The target is an 88-residue portion of YchF, a bacterial ATPase that binds the ribosome.

Target sequence: MLGLISFLTAGEPEVRAWTIRRGTHAVDAAGAIHSDIRRGFIRAETVSYDHFREAGNMAKAKEKGWVRLEGKDYVVQDGDMLLFRFNV

The binder starts as a helical miniprotein of 89 residues: DKKIKKFLSSIYKIIYKRVSDFSEEDPDLEELEEFFEDLKDDTVRELKKFFKKNGLSKESLQDAVYAIIYYLVNLKERLKELIEKRESQ

In silico complex, binder last:
């Protein structure tokens, strides 16, 4: 609540929310999932909460052109749906 | 691809068995963290071997590794909750 926000990730079995501080960069948000994802960070495929809610899933958001490719310094917004691409 | 699906199914079965066996050992939180990091390293290594042997793309390997890490993190959190609940009694 005080200075905290959430971002969403899609995966098996379900969508999950992750709590981070307001102002967190995408590369550091990836670290909330696992340090390997932060270490290998390439980009965050991003859909705003409002667009994701309207589209219903990532595939439909992509069809509508609502998926943004954000770099490491992108400041995550509350409710963002993120899919991280990273070097293995 | 039938080969990829069969391989991933075997990986998930192995993960489930190892986590189940581990949980029966009554682990503490430090053991939990170490176990899941070792399991992640082991499974990622096997994924890399399989994908390289079969000439599969870097993008598909990234997808598989992400799915495995995501699954392992969720399993770890569930087991962590059980350990913490037991210790609070």
């Amino acid at each position: 609540m005080l200075g905290l926000i959430s971002f969403l990730t899609a995966g098996e079995p379900e969508v999950r929310a992750w709590t981070i501080r307001r102002g967190t960069h995408a590369v550091d948000a990836a670290g909330a999932i696992h340090s390997d994802i932060r270490r290998g960070f390439i980009r965050a495929e991003t859909v705003s909460y409002d667009h994701f809610r309207e589209a219903g899933n990532m595939a439909k958001a992509k069809e509508k052109g609502w998926v943004r490719l954000e770099g490491k310094d992108y400041v995550v917004q509350d409710g963002d749906m993120l899919l991280f691409r990273f070097n293995v | 691809d039938k080969k990829i699906k069969k391989f991933l199914s075997s990986i998930y079965k192995i993960i489930y068995k190892r986590v189940s066996d581990f949980s029966e050992e009554d682990p503490d939180l430090e053991e939990l963290e170490e176990f899941f990091e070792d399991l992640k390293d082991d499974t990622v290594r096997e994924l890399k071997k399989f994908f390289k042997k079969n000439g599969l793309s870097k993008e598909s390997l990234q997808d598989a590794v992400y799915a495995i890490i995501y699954y392992l993190v969720n399993l770890k959190e569930r087991l962590k909750e059980l350990i913490e609940k037991r210790e609070s009694q």

The site combines a strand near the target's C-terminus (L83 to F86, trailed by V88), a helical patch around I33 and I37, and neighboring strands bearing T9, R16 and W18. The binder meets it mainly with helix 3, helped by helix 2.

All structures and binding effects here are predicted by computation, and none has been measured. Each round mutates the template, meaning the best design so far.

## Round 1: K48R and I69K

K48R with I69K is disfavored by the calculation. In the template, K48 rests on the target's V88 and I69 on its H34. The variant has no reliable pose, so any cost of putting a charge at hydrophobic position 69 is conjecture. The starting design stays.

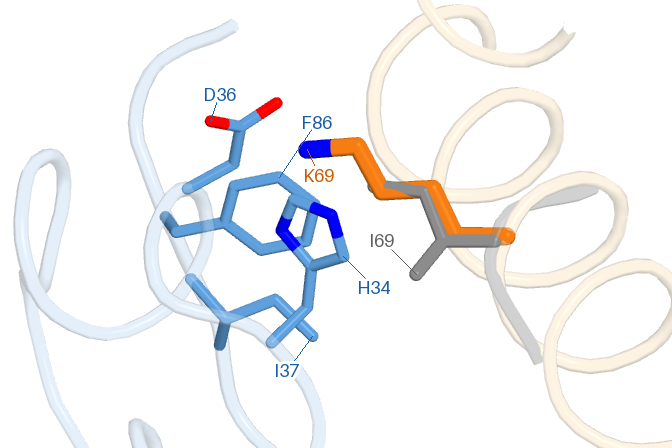
I69K overlaid on the earlier pose near target H34 and I37, with the old side chain gray, the new one orange and target residues blue. In every panel, a dashed line is a polar contact in that particular model; the text counts only contacts that most of the models share.

## Round 2: D63E and Y66Q

The calculation strongly favors D63E with Y66Q. Position 63 keeps its salt bridge to the target's R85. Y66 lay against target I37, L83 and F86, whereas the slimmer glutamine touches F86 and hydrogen-bonds to the F84 backbone. An amide plausibly suits this exposed strand. Elsewhere, binder I69 reaches target I37, and binder E77 pairs with target R16. Both mutations enter the template.

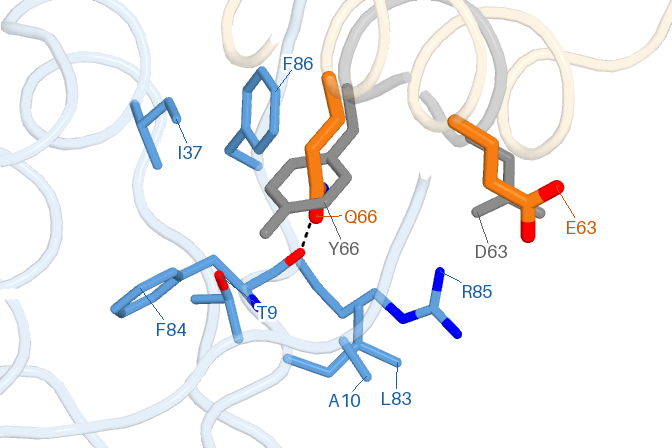
Y66Q and D63E beside target L83, F84, R85 and F86.

## Round 3: I69L, N74D and E77L

Together, I69L, N74D and E77L are heavily disfavored. L69 keeps its hold on target H34 and I37 and adds F86. But position 74 gives up its hydrogen bond to target R16, and position 77 its salt bridge. Leaving that arginine without partners is a likely cost, and the template stands.

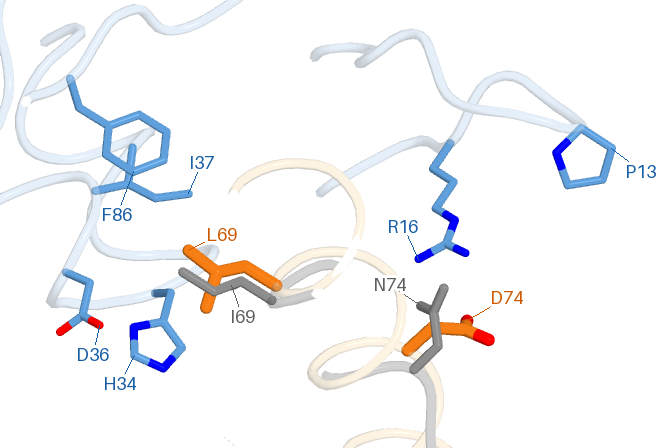
I69L and N74D with target R16, H34, I37 and F86.

## Round 4: E37W and I69V

E37W plus I69V is strongly disfavored, and no dependable pose emerges. The template's E37 hydrogen-bonds to target H34, while I69 covers H34 and I37. Both mutations thus alter the same patch, and neither can be blamed alone.

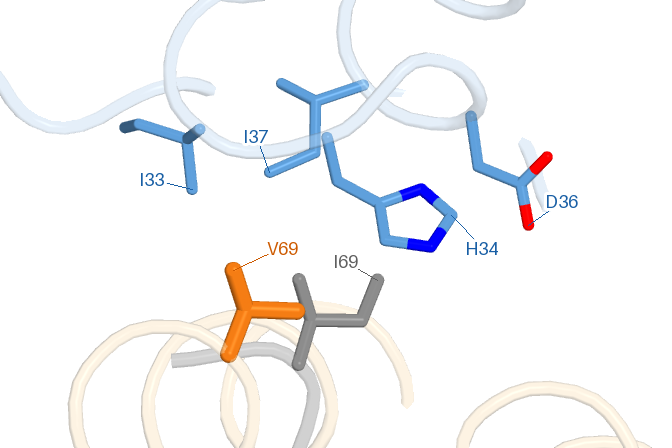
I69V near target I33, H34, D36 and I37.

## Round 5: Q66N, I69V and E77V

The calculation disfavors Q66N, I69V and E77V by a wide margin. The binder shifts, and the shorter N66 bonds to the target backbone at F86 instead of F84. V69 leaves target H34 and I37 for F86, while V77 merely leans on target R16. Shorter side chains may lack the reach to hold the earlier arrangement.

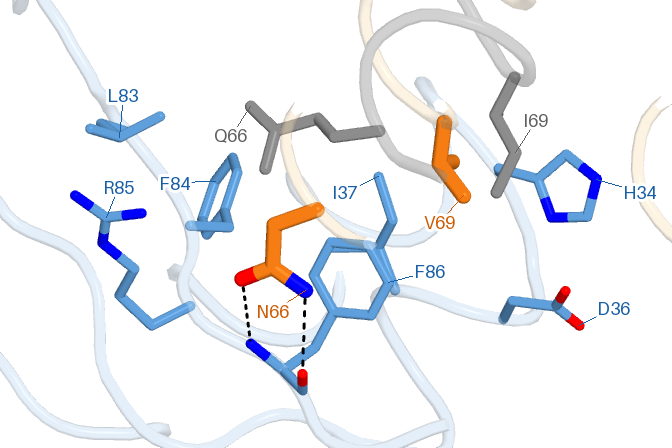
Q66N and I69V among target H34, I37, F84 and F86.

## Round 6: Q62S, Y70I and E77D

Q62S, Y70I and E77D are favored and carried forward. S62 trades glutamine's contacts with target R85, F86 and V88 for a hydrogen bond to the F86 backbone. I70 still touches target T9 and I33 and adds W18, suggesting that a compact hydrophobe fits here. D77 preserves the salt bridge to target R16.

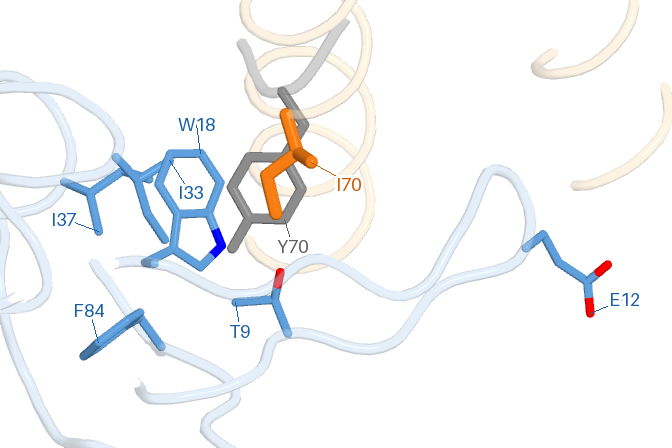
Y70I with target T9, W18 and I33.

## Round 7: E37H and I70H

E37H with I70H is sharply disfavored. H37 drops the hydrogen bond to target H34. H70 leaves target W18 and I33 and hydrogen-bonds to T9 and the E14 backbone, which apparently does not repay the losses.

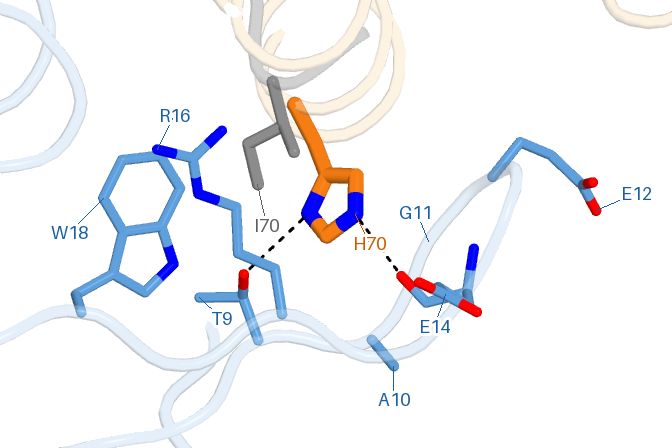
I70H near target T9, G11, E14 and W18.

## Round 8: K48V, E63L and V73Y

The calculation comes down heavily against K48V, E63L and V73Y, and cannot place the binder with confidence. The template's K48 touches target V88, E63 pairs with R85, and V73 sits on W18. Leucine cannot form that salt bridge, and tyrosine may be too bulky, but these explanations are untested.

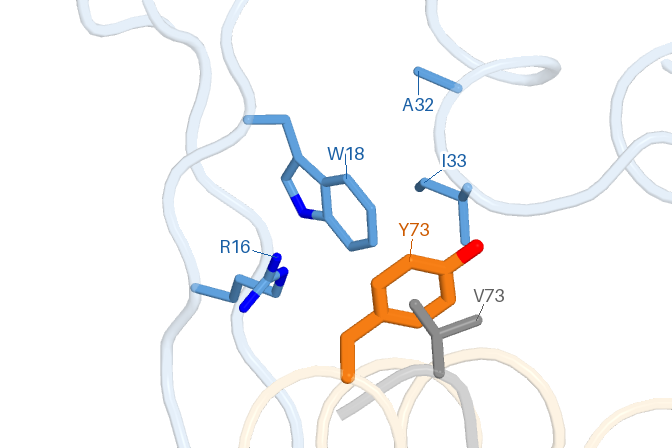
V73Y beside target R16, W18 and I33.

## Round 9: E59D, A64S and N74T

E59D, A64S and N74T are favored, giving a new template. Position 59 keeps its backbone hydrogen bond to target R85, and position 64 still makes no lasting contact. T74 bonds to target R16, where asparagine reached both R16 and E14. These changes do not explain the gain.

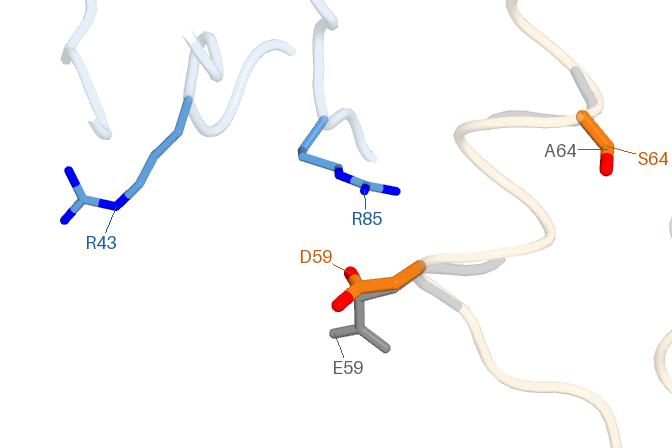
E59D and A64S with target R43 and R85.

## Round 10: I69Y, I70F and D77S

I69Y, I70F and D77S are strongly disfavored, with no trustworthy pose. Aromatic rings replace the isoleucines that covered target H34, I37, W18 and I33, and serine removes the charge facing target R16. Crowding, the lost charge or both could be responsible.

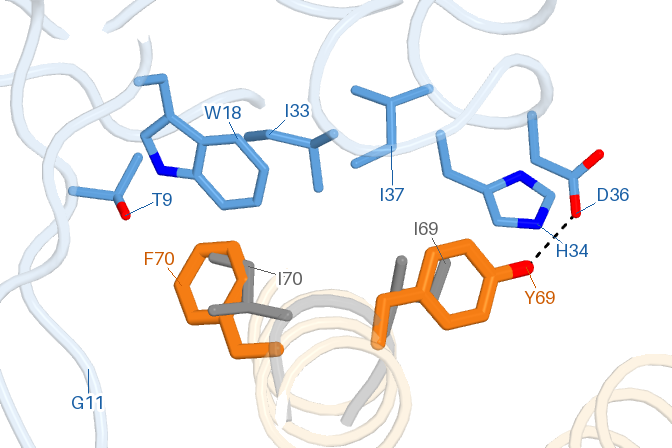
I70F and I69Y near target W18, I33, H34 and I37.

## Round 11: Y12K and Y16R

The calculation favors Y12K with Y16R, and both helix 1 mutations are kept. The binder's Y12 lay against the target's E12, and lysine now hydrogen-bonds to that residue's backbone. Binder position 16 has no steady contact before or after. Added positive charge may suit this acidic target loop.

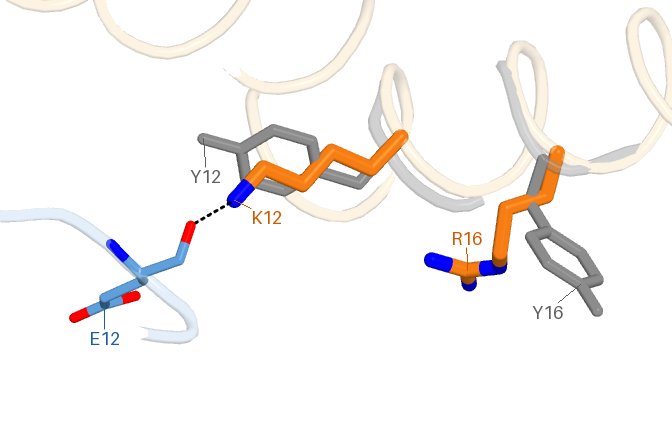
Y12K and Y16R with target E12.

## Round 12: E37D, K40Y and T74I

The trio E37D, K40Y and T74I is heavily disfavored. The shorter D37 loses target H34. Y40 touches H34 and hydrogen-bonds to target D36, but sacrifices lysine's salt bridge there. I74 lies against target P13, E14 and R16 without threonine's hydrogen bond. Extra packing seems a poor substitute for these polar pairings.

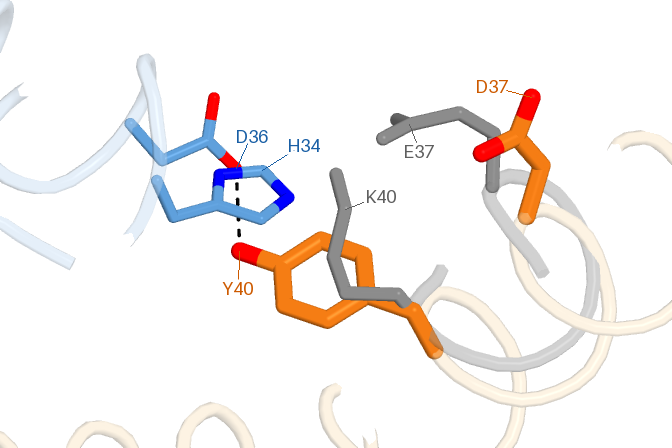
K40Y and E37D beside target H34 and D36.

## Round 13: D59E, Q66I and I69H

D59E, Q66I and I69H are disfavored by a large margin. E59 exchanges aspartate's salt bridge to target R43 for one to R85, and comes near the like-charged target E45. I66 touches target I37 and F86 but cannot offer a side-chain hydrogen bond to the F84 backbone. H69 retains target H34 and I37 and adds D36. Repulsion and the missing bond are both plausible costs.

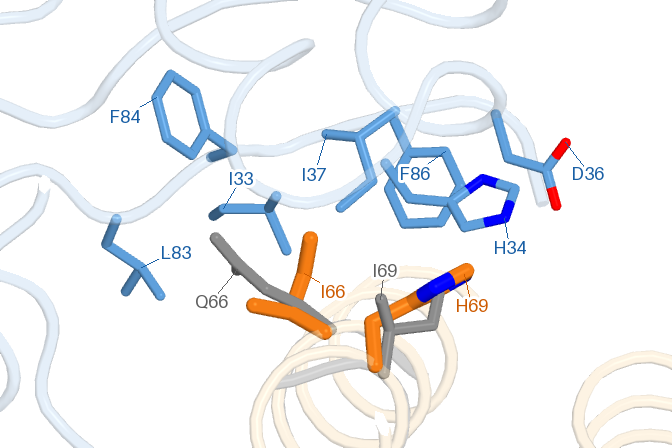
Q66I and I69H among target H34, I37, F84 and F86.

## Round 14: L8M and V65A

The calculation is essentially indifferent to L8M with V65A, so the template is unchanged. Position 8 stays clear of the target, and alanine at 65 still touches target F86 and V88. A smaller side chain appears tolerable there.

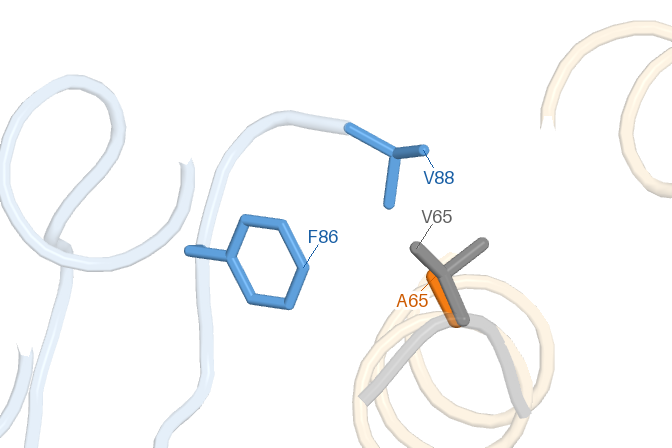
V65A against target F86 and V88.

## Round 15: V65A, Q66L and E87L

V65A combined with Q66L and E87L is strongly disfavored, and the pose is uncertain. V65A was tolerated in round 14, and binder E87 had no steady target contact. Suspicion therefore falls on Q66L, which removes the amide that bonded to the target's F84 backbone, though it is not tested alone.

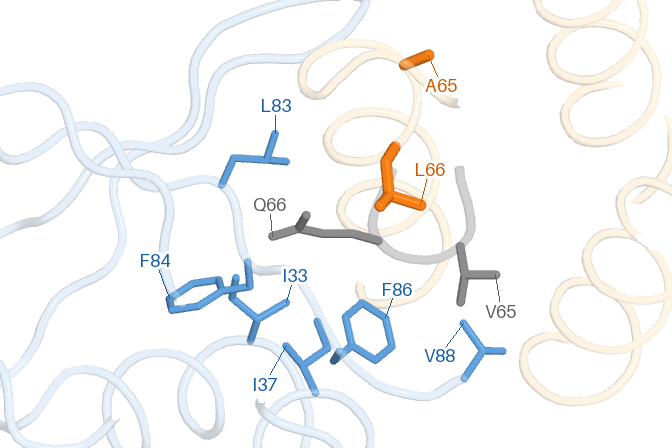
Q66L and V65A overlaid on the earlier pose near target F84, F86 and V88.

## Round 16: V73E and D77Y

The calculation strongly disfavors V73E with D77Y. Valine sat on target W18, whereas glutamate only grazes target R16, I33 and H34. Y77 loses the salt bridge to R16 and finds no steady replacement. Moving the acid from 77 to 73 seems to serve neither site.

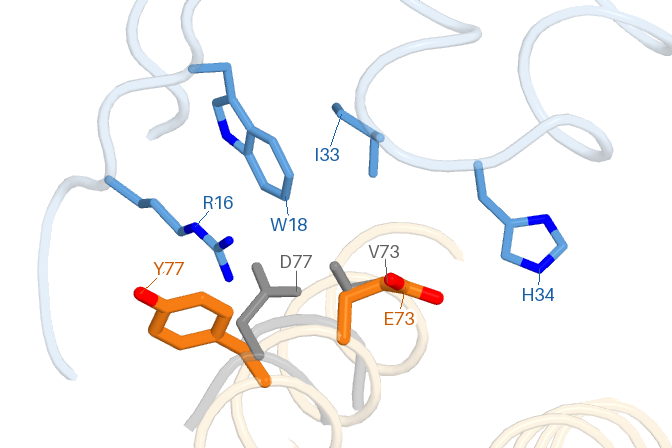
V73E and D77Y near target R16, W18, I33 and H34.

## Round 17: E37L, Q66Y and D77S

E37L, Q66Y and D77S are heavily disfavored. The restored tyrosine spreads across target I33, I37, L83, F84 and F86, bonding to the backbone at L82 instead of F84. Meanwhile L37 loses target H34, and S77 scarcely reaches target R16. Broader packing apparently cannot make up for the lost polar contacts.

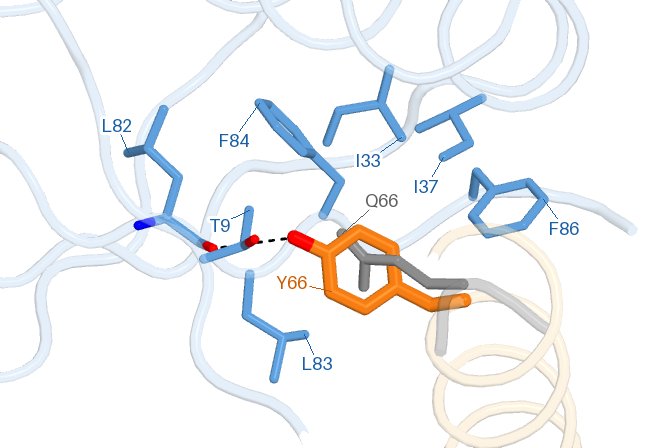
Q66Y among target I33, I37, L82, F84 and F86.

## What the target asks of a binder

The best design is the round 11 template, which combines the mutations of rounds 2, 6, 9 and 11. The calculation strongly favors it over the start and models its interface with confidence.

Final sequence: DKKIKKFLSSIKKIIRKRVSDFSEEDPDLEELEEFFEDLKDDTVRELKKFFKKNGLSKDSLSESVQAIIIYLVTLKDRLKELIEKRESQ

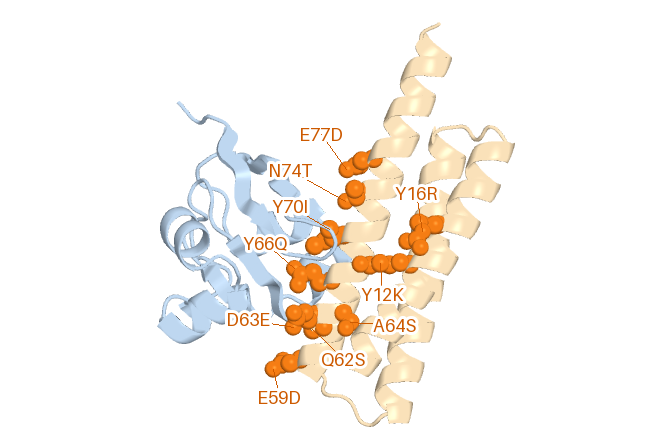
The final complex, with the target pale blue, the binder pale orange and side chains that differ from the start as orange spheres.

The predictions favor a helix 3 that combines compact hydrophobes with well-placed polar groups, though every round bundles mutations, so individual roles are inferred. Binder I69 covers target H34 and I37, while I70 and V73 meet target W18. Valine or alanine at 65 sits against target F86 and V88, with binder L61 and K48 also touching V88. Along the target strand, binder Q66 and S62 hydrogen-bond to the backbone of F84 and F86.

Around this core, the predictions favor acids facing the target's arginines: D59 for R43, E63 for R85, and aspartate or glutamate at 77 for R16, supported by a neutral hydrogen-bonding residue at 74. Binder E37 pairs with target H34, K40 with target D36, and K12 with the target's E12 backbone.

The changes to avoid are those that recur in disfavored designs: replacing the binder's Q66, I69 or E37, removing the acid at 77, or putting rings or charges in place of I70 and V73. Touching more of this target is not enough to improve predicted binding when those polar pairings are lost.